Client: The site on this Propionibacterium ImmA/IrrE family metallo-endopeptidase mixes greasy helix surfaces with charged side chains. How can a nanobody cover the former while accommodating the latter?

Target: MHLDDERWAVELAVLPGAQAGRVDWARHAVVVDRRLSQVQRRCTVAHELVHVERGPVPDDPWLRTREERAVEAEAARRLIELDALADALAWSDRPAEVAEELWVDVQLLGARVAGLSEGERAWLAERLGEE

Starting nanobody: QVQLVEYGGGSVQAGGYLRLSCVASGSTYDILSIGWYRQAPGKERELVASITLAGRTSYADSVKGRFTISRDNAKNTVYLQMNSLKPEDTAVYYCAAQLLSTFQYGYWGQGTQVTVSS

Folding the sequences together gives this model.
């Protein structure tokens, strides 16, 4: 993730409710809740950087939901390479342990596996079945 | 879709043995692991043993040292060798497939009865 382009900053603050992060377009800042764990912060920054690249989220709740899913799927692909996912799955089938090995939260791991194509699933099955 | 069929259940005396098999067919690329569950009357279904595509095994404490899970990839079959059987092992045994896409057990066999007499 690159923040040096376009003068964007990452800031820590206490955010309202359960909000983990947000993009402040006027200030060119990604704001992340300072109470997050290191791994939660990593996942949140990646998610918000994808928002920065894609532009403001639509106001319509239906379109907003679709956009949030697309952003999370892209952030998951950036943080979790397919070969790294295969290596983690080789030693554990428990999502918490797989997420810990990949240094992501379980939600982002869920987004990664949900977004696997048929070809990627076949590749993983063949690789894991080798040994 | 994945289909699972169990074989090998039956009645044995305490101290005896049985070998269960679970044959998988259909979209087997979706399977991350195969698990054996059991459910005794009036009890909740419990995971007994599991084996992943990579061959990693896991066992419930109550069966460690007595049960062995294994797989034959050529036959898409997972086996549960049950030795030193006890009356407490009496249950319906189910084969279940953990899906890659969800990490959840999404497909189940019909079950096979195992009865261990005193």
């Amino acid at each position: 993730m690159h923040l040096d382009d376009e003068r964007w900053a990452v800031e820590l603050a206490v955010l309202p409710g359960a909000q983990a992060g947000r993009v402040d377009w006027a200030r060119h800042a990604v704001v992340v809740d300072r109470r997050l764990s290191q791994v939660q912060r990593r996942c949140t920054v990646a998610h918000e950087l994808v928002h920065v690249e894609r532009g403001p989220v639509p106001d319509d709740p239906w379109l907003r939901t679709r956009e949030e899913r697309a952003v999370e799927a892209e952030a998951a692909r950036r943080l979790i390479e397919l070969d790294a996912l295969a290596d983690a799955l080789a030693w554990s089938d428990r999502p918490a342990e797989v997420a810990e090995e990949l240094w992501v939260d379980v939600q982002l791991l869920g987004a990664r596996v949900a977004g696997l194509s048929e070809g990627e699933r076949a590749w993983l099955a063949e690789r894991l079945g080798e040994e | 879709q994945v289909q699972l069929v169990e074989y090998g259940g039956g009645s044995v005396q305490a101290g005896g043995y049985l070998r269960l098999s679970c044959v998988a067919s259909g979209s087997t690329y979706d399977i991350l692991s195969i698990g054996w569950y059991r459910q005794a009357p009036g009890k909740e279904r419990e995971l007994v043993a599991s084996i992943t595509l990579a061959g990693r095994t896991s066992y419930a404490d109550s069966v460690k040292g007595r049960f062995t899970i294994s797989r034959d990839n050529a036959k898409n079959t997972v086996y549960l060798q049950m030795n030193s059987l006890k009356p407490e092992d009496t249950a319906v045994y189910y084969c279940a497939a953990q899906l890659l896409s969800t990490f959840q057990y999404g497909y189940w066999g019909q079950g096979t009865q195992v009865t261990v007499s005193s």

Consultant: Numbering is sequential along each chain, not by an antibody scheme. All structures and binding changes here are computed, not measured. Initially, binder F103 sits against target L89, D93, P95, L109 and V113, and binder D30 forms a salt bridge with target R121. Each round edits the running best.

Client: What does D30I/L53Y/S101N do?

Consultant: It scores below the starting design. No reliable pose emerges. Isoleucine cannot keep the salt bridge to target R121, and tyrosine adds bulk beside target A125 and L128; either might contribute.

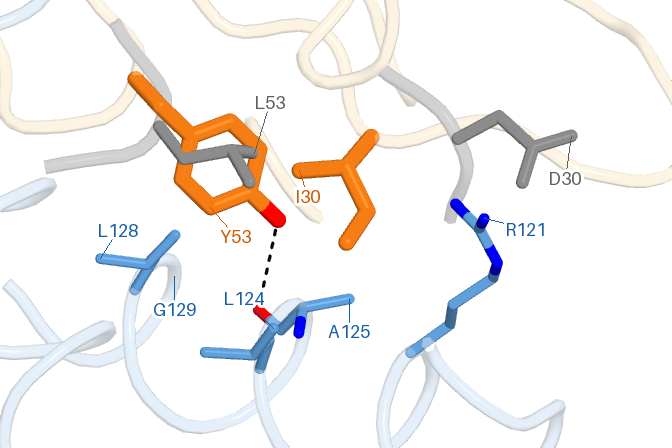
Binder edits L53Y/D30I near target R121, A125 and L128, with old side chains gray, new ones orange and target residues blue. Here and below, any dashes link polar atoms that lie close in one sampled model; the discussion ignores those that don't recur across predictions.

Client: And Y29H/R56L/L100W?

Consultant: The predicted effect is strongly negative, and the placement is uncertain. Leucine cannot reproduce binder R56's side-chain hydrogen bonding to the target W91 backbone, and tryptophan may crowd target R121.

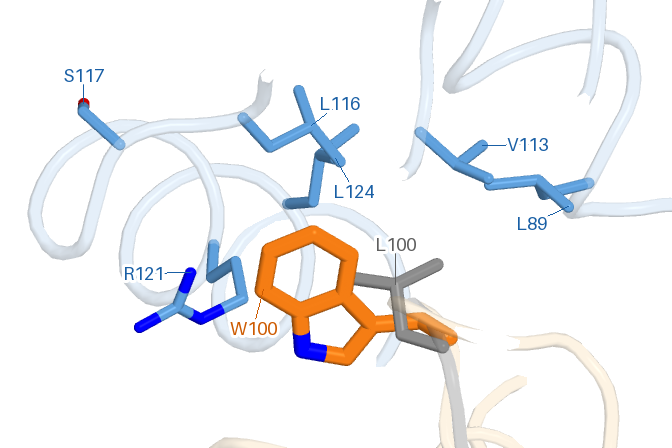
L100W overlaid on the earlier pose, near target L116, R121 and L124.

Client: What about L32V/L100Q/S101Q?

Consultant: It scores far below the start, with no dependable pose. Valine shortens the reach toward target L89 and D93, while glutamine makes binder position 100 polar. Both could cost nonpolar contact.

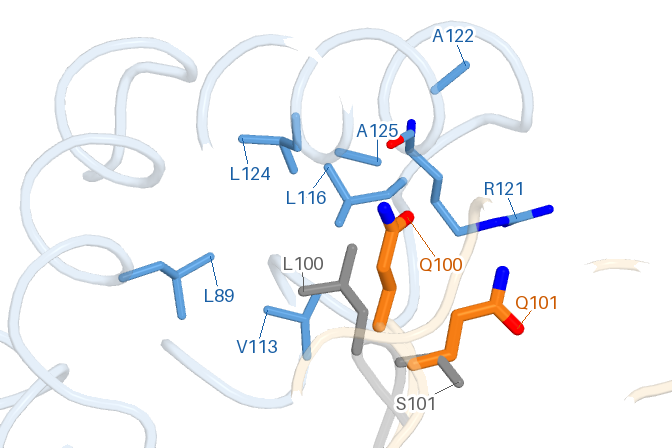
L100Q/S101Q overlaid on the earlier pose, near target V113, L116 and R121.

Client: How does L53R/F103M fare?

Consultant: It is expected to enhance affinity greatly and becomes the running best. In CDR2, R53 keeps leucine's contacts with target A125 and L128 and reaches G129. In CDR3, M103 keeps target P95, L109 and V113, trading L89 and D93 for V98. Binder L100 also gains target L124. Flexible methionine may fit this hydrophobic patch better than a rigid ring, but the two edits share the credit.

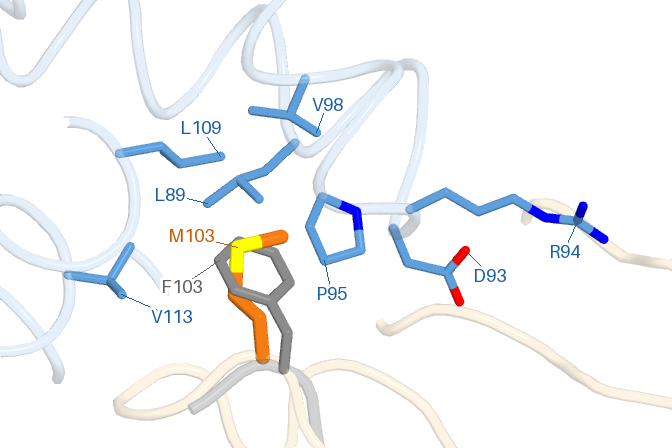
F103M among target P95, V98, L109 and V113.

Client: What follows from R53T/S101N?

Consultant: A large drop in predicted affinity, without a trustworthy pose. Short, branched threonine probably cannot span target A125, L128 and G129 as arginine does, though the asparagine might matter too.

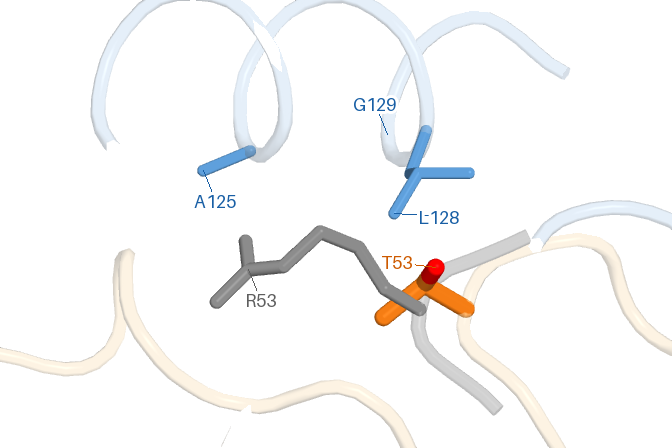
R53T beside target A125, L128 and G129.

Client: And Y29F/R53L/S101Y?

Consultant: This is predicted to be very harmful. The pose is unresolved. In the running best, binder Y29 hydrogen-bonds to target E118, and phenylalanine lacks its hydroxyl. Leucine also shortens position 53, while tyrosine adds bulk near target V113 and A114.

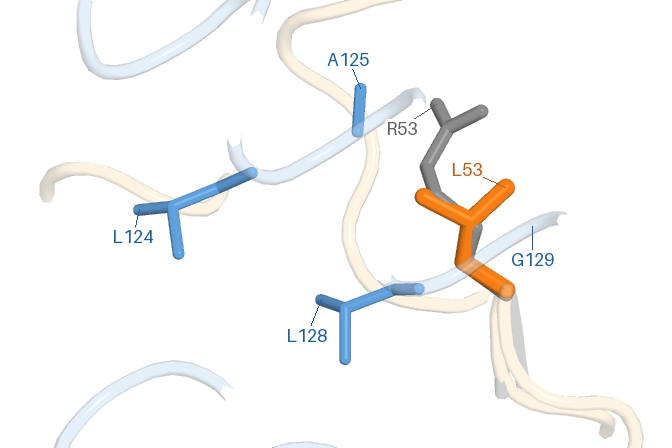
R53L beside target A125, L128 and G129.

Client: How about R56M/S58W/Q98H?

Consultant: It scores far below the running best and has no convincing placement. Binder R56 and Q98 hydrogen-bond to the target backbone at W91 and D93, respectively. Methionine offers no side-chain donor, and histidine has a different geometry, so both links may suffer.

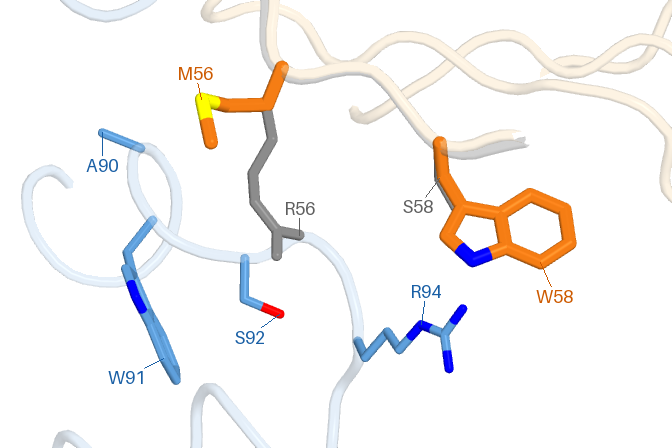
R56M/S58W overlaid on the earlier pose, near target W91 and R94.

Client: What happens with Y29D/D30N/Q104E?

Consultant: The predicted effect is positive, making this the running best. In CDR1, D29 rests against target A122 and A125, whereas tyrosine engaged E118 and R121. N30 still touches target R121, without the salt bridge. E104, like the glutamine it replaces, makes no lasting contact, and binder S33 loses a hydrogen bond to target D93. These contacts do not readily explain the gain.

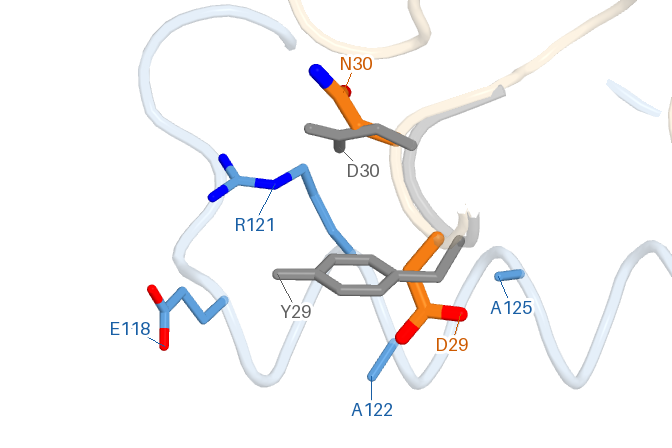
Y29D/D30N near target E118, R121, A122 and A125.

Client: And N30E/R53P/T102V?

Consultant: Affinity is expected to fall sharply, with no settled pose. Glutamate could in principle pair with target R121, but proline removes the long side chain beside target A125 and L128 and may distort CDR2.

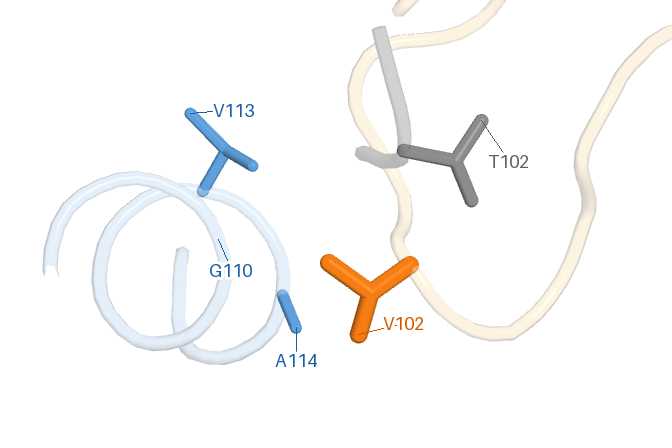
T102V overlaid on the earlier pose, near target V113 and A114.

Client: What about R53T/A54F/M103V?

Consultant: The predicted effect is heavily negative, and no pose is credible. Binder M103 now touches target L89 as well as P95, V98, L109 and V113, a span valine probably cannot cover. Threonine shortens position 53, and phenylalanine may crowd target A90.

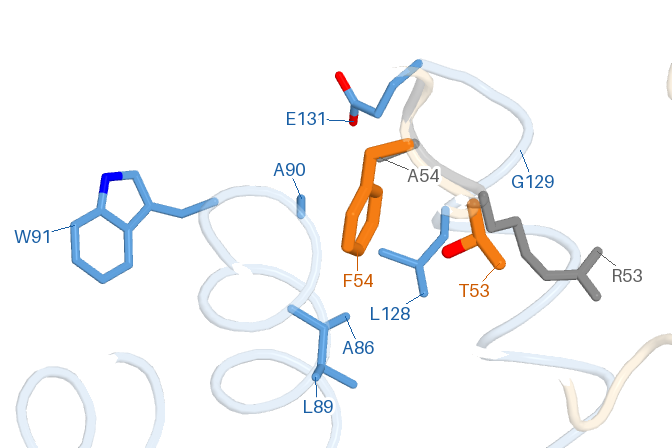
A54F/R53T overlaid on the earlier pose, near target A90, W91 and L128.

Client: How does L32F/R53P/L100V compare?

Consultant: It scores well below the running best, its placement unclear. A ring may fit poorly where binder L32 meets target L89 and D93, proline may strain CDR2, and valine has less reach toward target L116, R121 and L124.

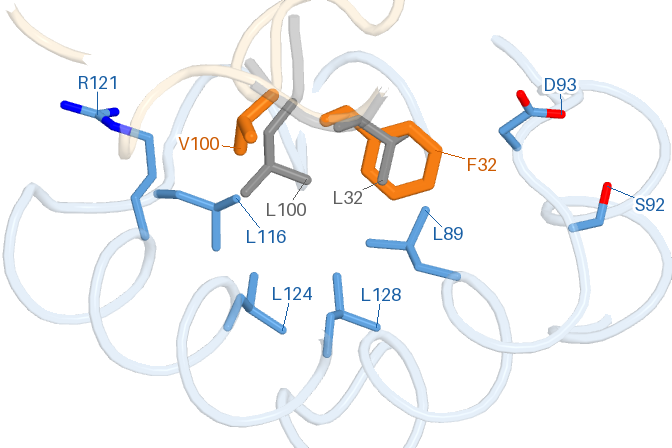
L100V/L32F overlaid on the earlier pose, near target L89, D93, L116 and L124.

Client: And D29Y/L32V?

Consultant: The pair is predicted to be severely harmful. No firm pose shows why. Tyrosine returns bulk beside target A122 and A125, while valine may fall short of target L89.

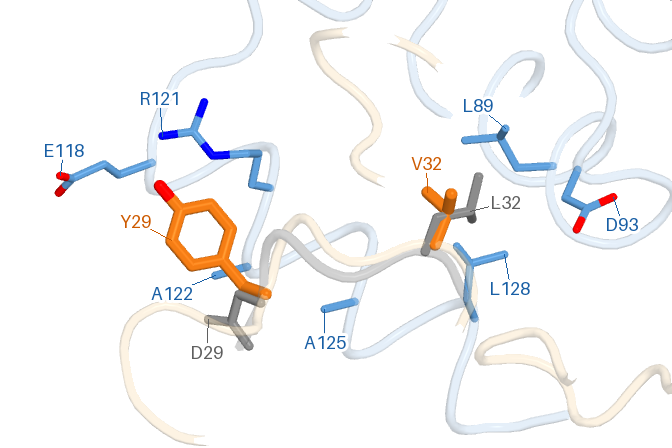
D29Y/L32V overlaid on the earlier pose, near target L89, D93, A122 and A125.

Client: What of D29Y/R53L?

Consultant: Restoring these starting residues is expected to reduce affinity greatly. Y29 only grazes target R121, A122 and A125. L53 still meets target A125 and L128, yet the unedited binder L100 loses its hold on target L116, R121 and L124. This suggests that one or both positions help seat CDR3.

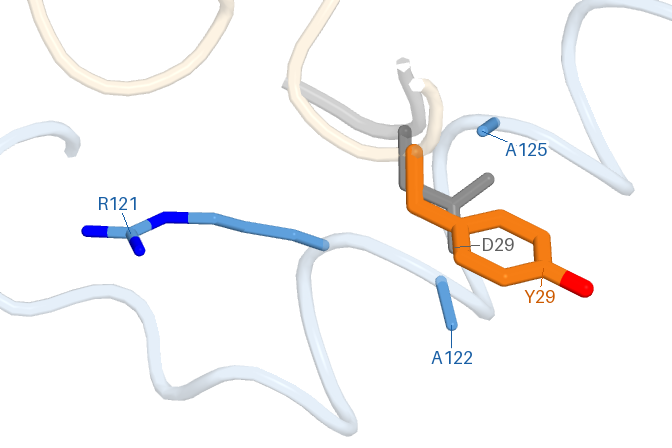
D29Y near target R121, A122 and A125.

Client: How about L32E/S33D/R53E?

Consultant: It scores far below the running best, without a reliable arrangement. Two new acids sit where the binder approaches target D93, so repulsion is plausible. The third reverses the charge beside target A125 and L128.

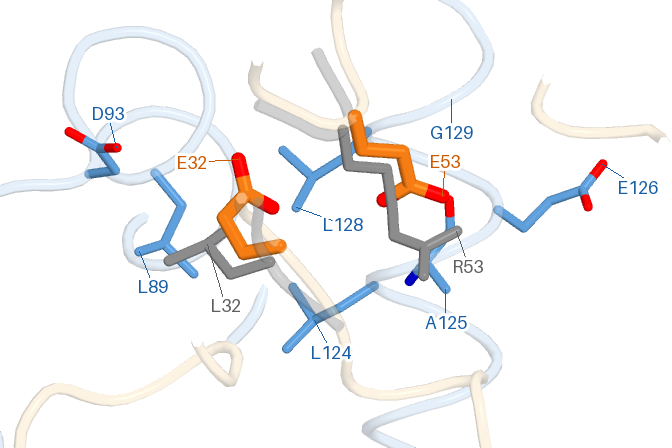
L32E/R53E overlaid on the earlier pose, near target L89, D93, E126 and L128.

Client: And S33Q/S58T/S101A?

Consultant: The predicted effect is strongly negative, with the pose in doubt. Binder S33 and S58 only brush target D93 and R94, respectively. Binder S101 hydrogen-bonds to target A114 backbone to backbone, which alanine could also do. The contacts leave this loss unexplained.

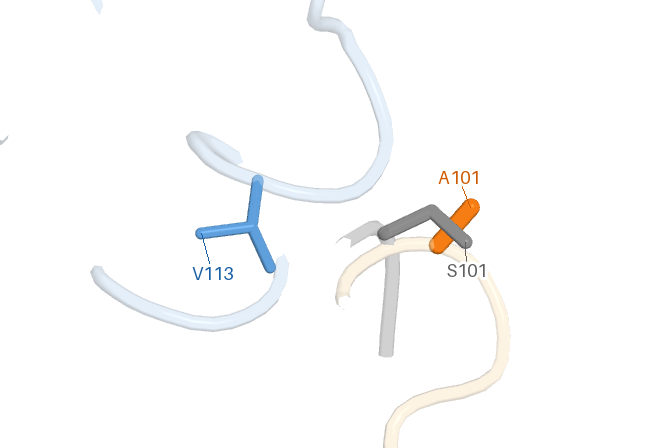
S101A overlaid on the earlier pose, near target V113.

Client: What does R56K/L100V do?

Consultant: It is predicted to be harmless, scoring about level, so the running best stays. K56 loses arginine's hydrogen bond and only skims target W91. V100 lightly touches target V113, L116 and L124, replacing leucine's firmer contacts. Apparently these positions tolerate similar chemistry, and that hydrogen bond is dispensable here.

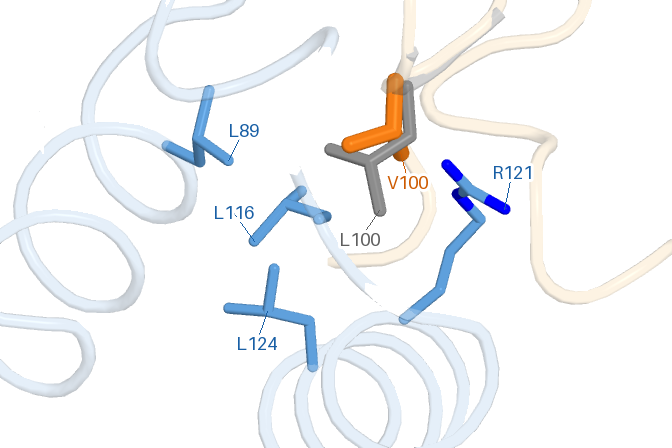
L100V near target L116, R121 and L124.

Client: And S33Y/Q98R/S101F?

Consultant: Expected affinity drops steeply, and the binder finds no clear placement. Arginine may disrupt binder Q98's hydrogen bond to the target D93 backbone, and two aromatic rings replacing serines could crowd the interface.

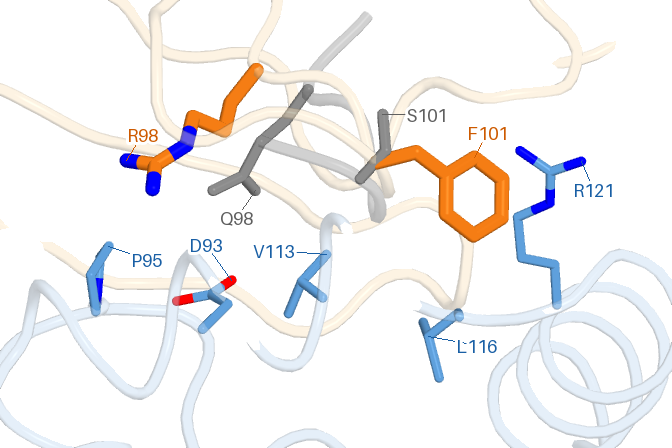
S101F/Q98R near target D93, V113 and R121.

Client: Which design is best overall?

Consultant: The one carrying Y29D/D30N/L53R/F103M/Q104E. It scores far above the start, with a moderately confident predicted interface.

Its sequence: QVQLVEYGGGSVQAGGYLRLSCVASGSTDNILSIGWYRQAPGKERELVASITRAGRTSYADSVKGRFTISRDNAKNTVYLQMNSLKPEDTAVYYCAAQLLSTMEYGYWGQGTQVTVSS

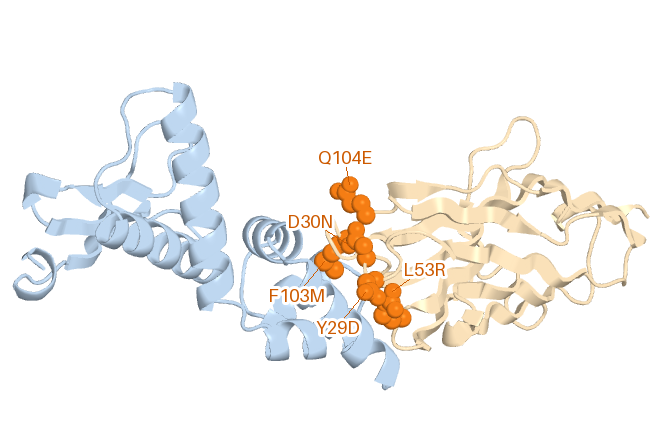
The whole final complex, with the target pale blue, the binder pale orange and side chains that differ from the start as orange spheres.

Client: So what does this target want from a binder?

Consultant: The predictions favor flexible, nonpolar methionine at binder position 103, against target L89, P95, V98, L109 and V113, together with long arginine at 53, along target A125 and L128. They favor small polar residues at binder 29 and 30, beside target R121, A122 and A125, where a salt bridge seems unnecessary.

The favored design also keeps binder L32 against target L89 and D93, small A54 against target A90, and Q98 and S101 hydrogen-bonding to the target backbone. Binder 56 suits a basic residue by target W91, and 100 an aliphatic one by target L116 and L124.

The predictions argue against shortening binder 53 or 103, replacing L32, adding acids near target D93, and putting large rings at binder 33, 54 or 101. Because edits always come in groups, these are inferences rather than isolated effects.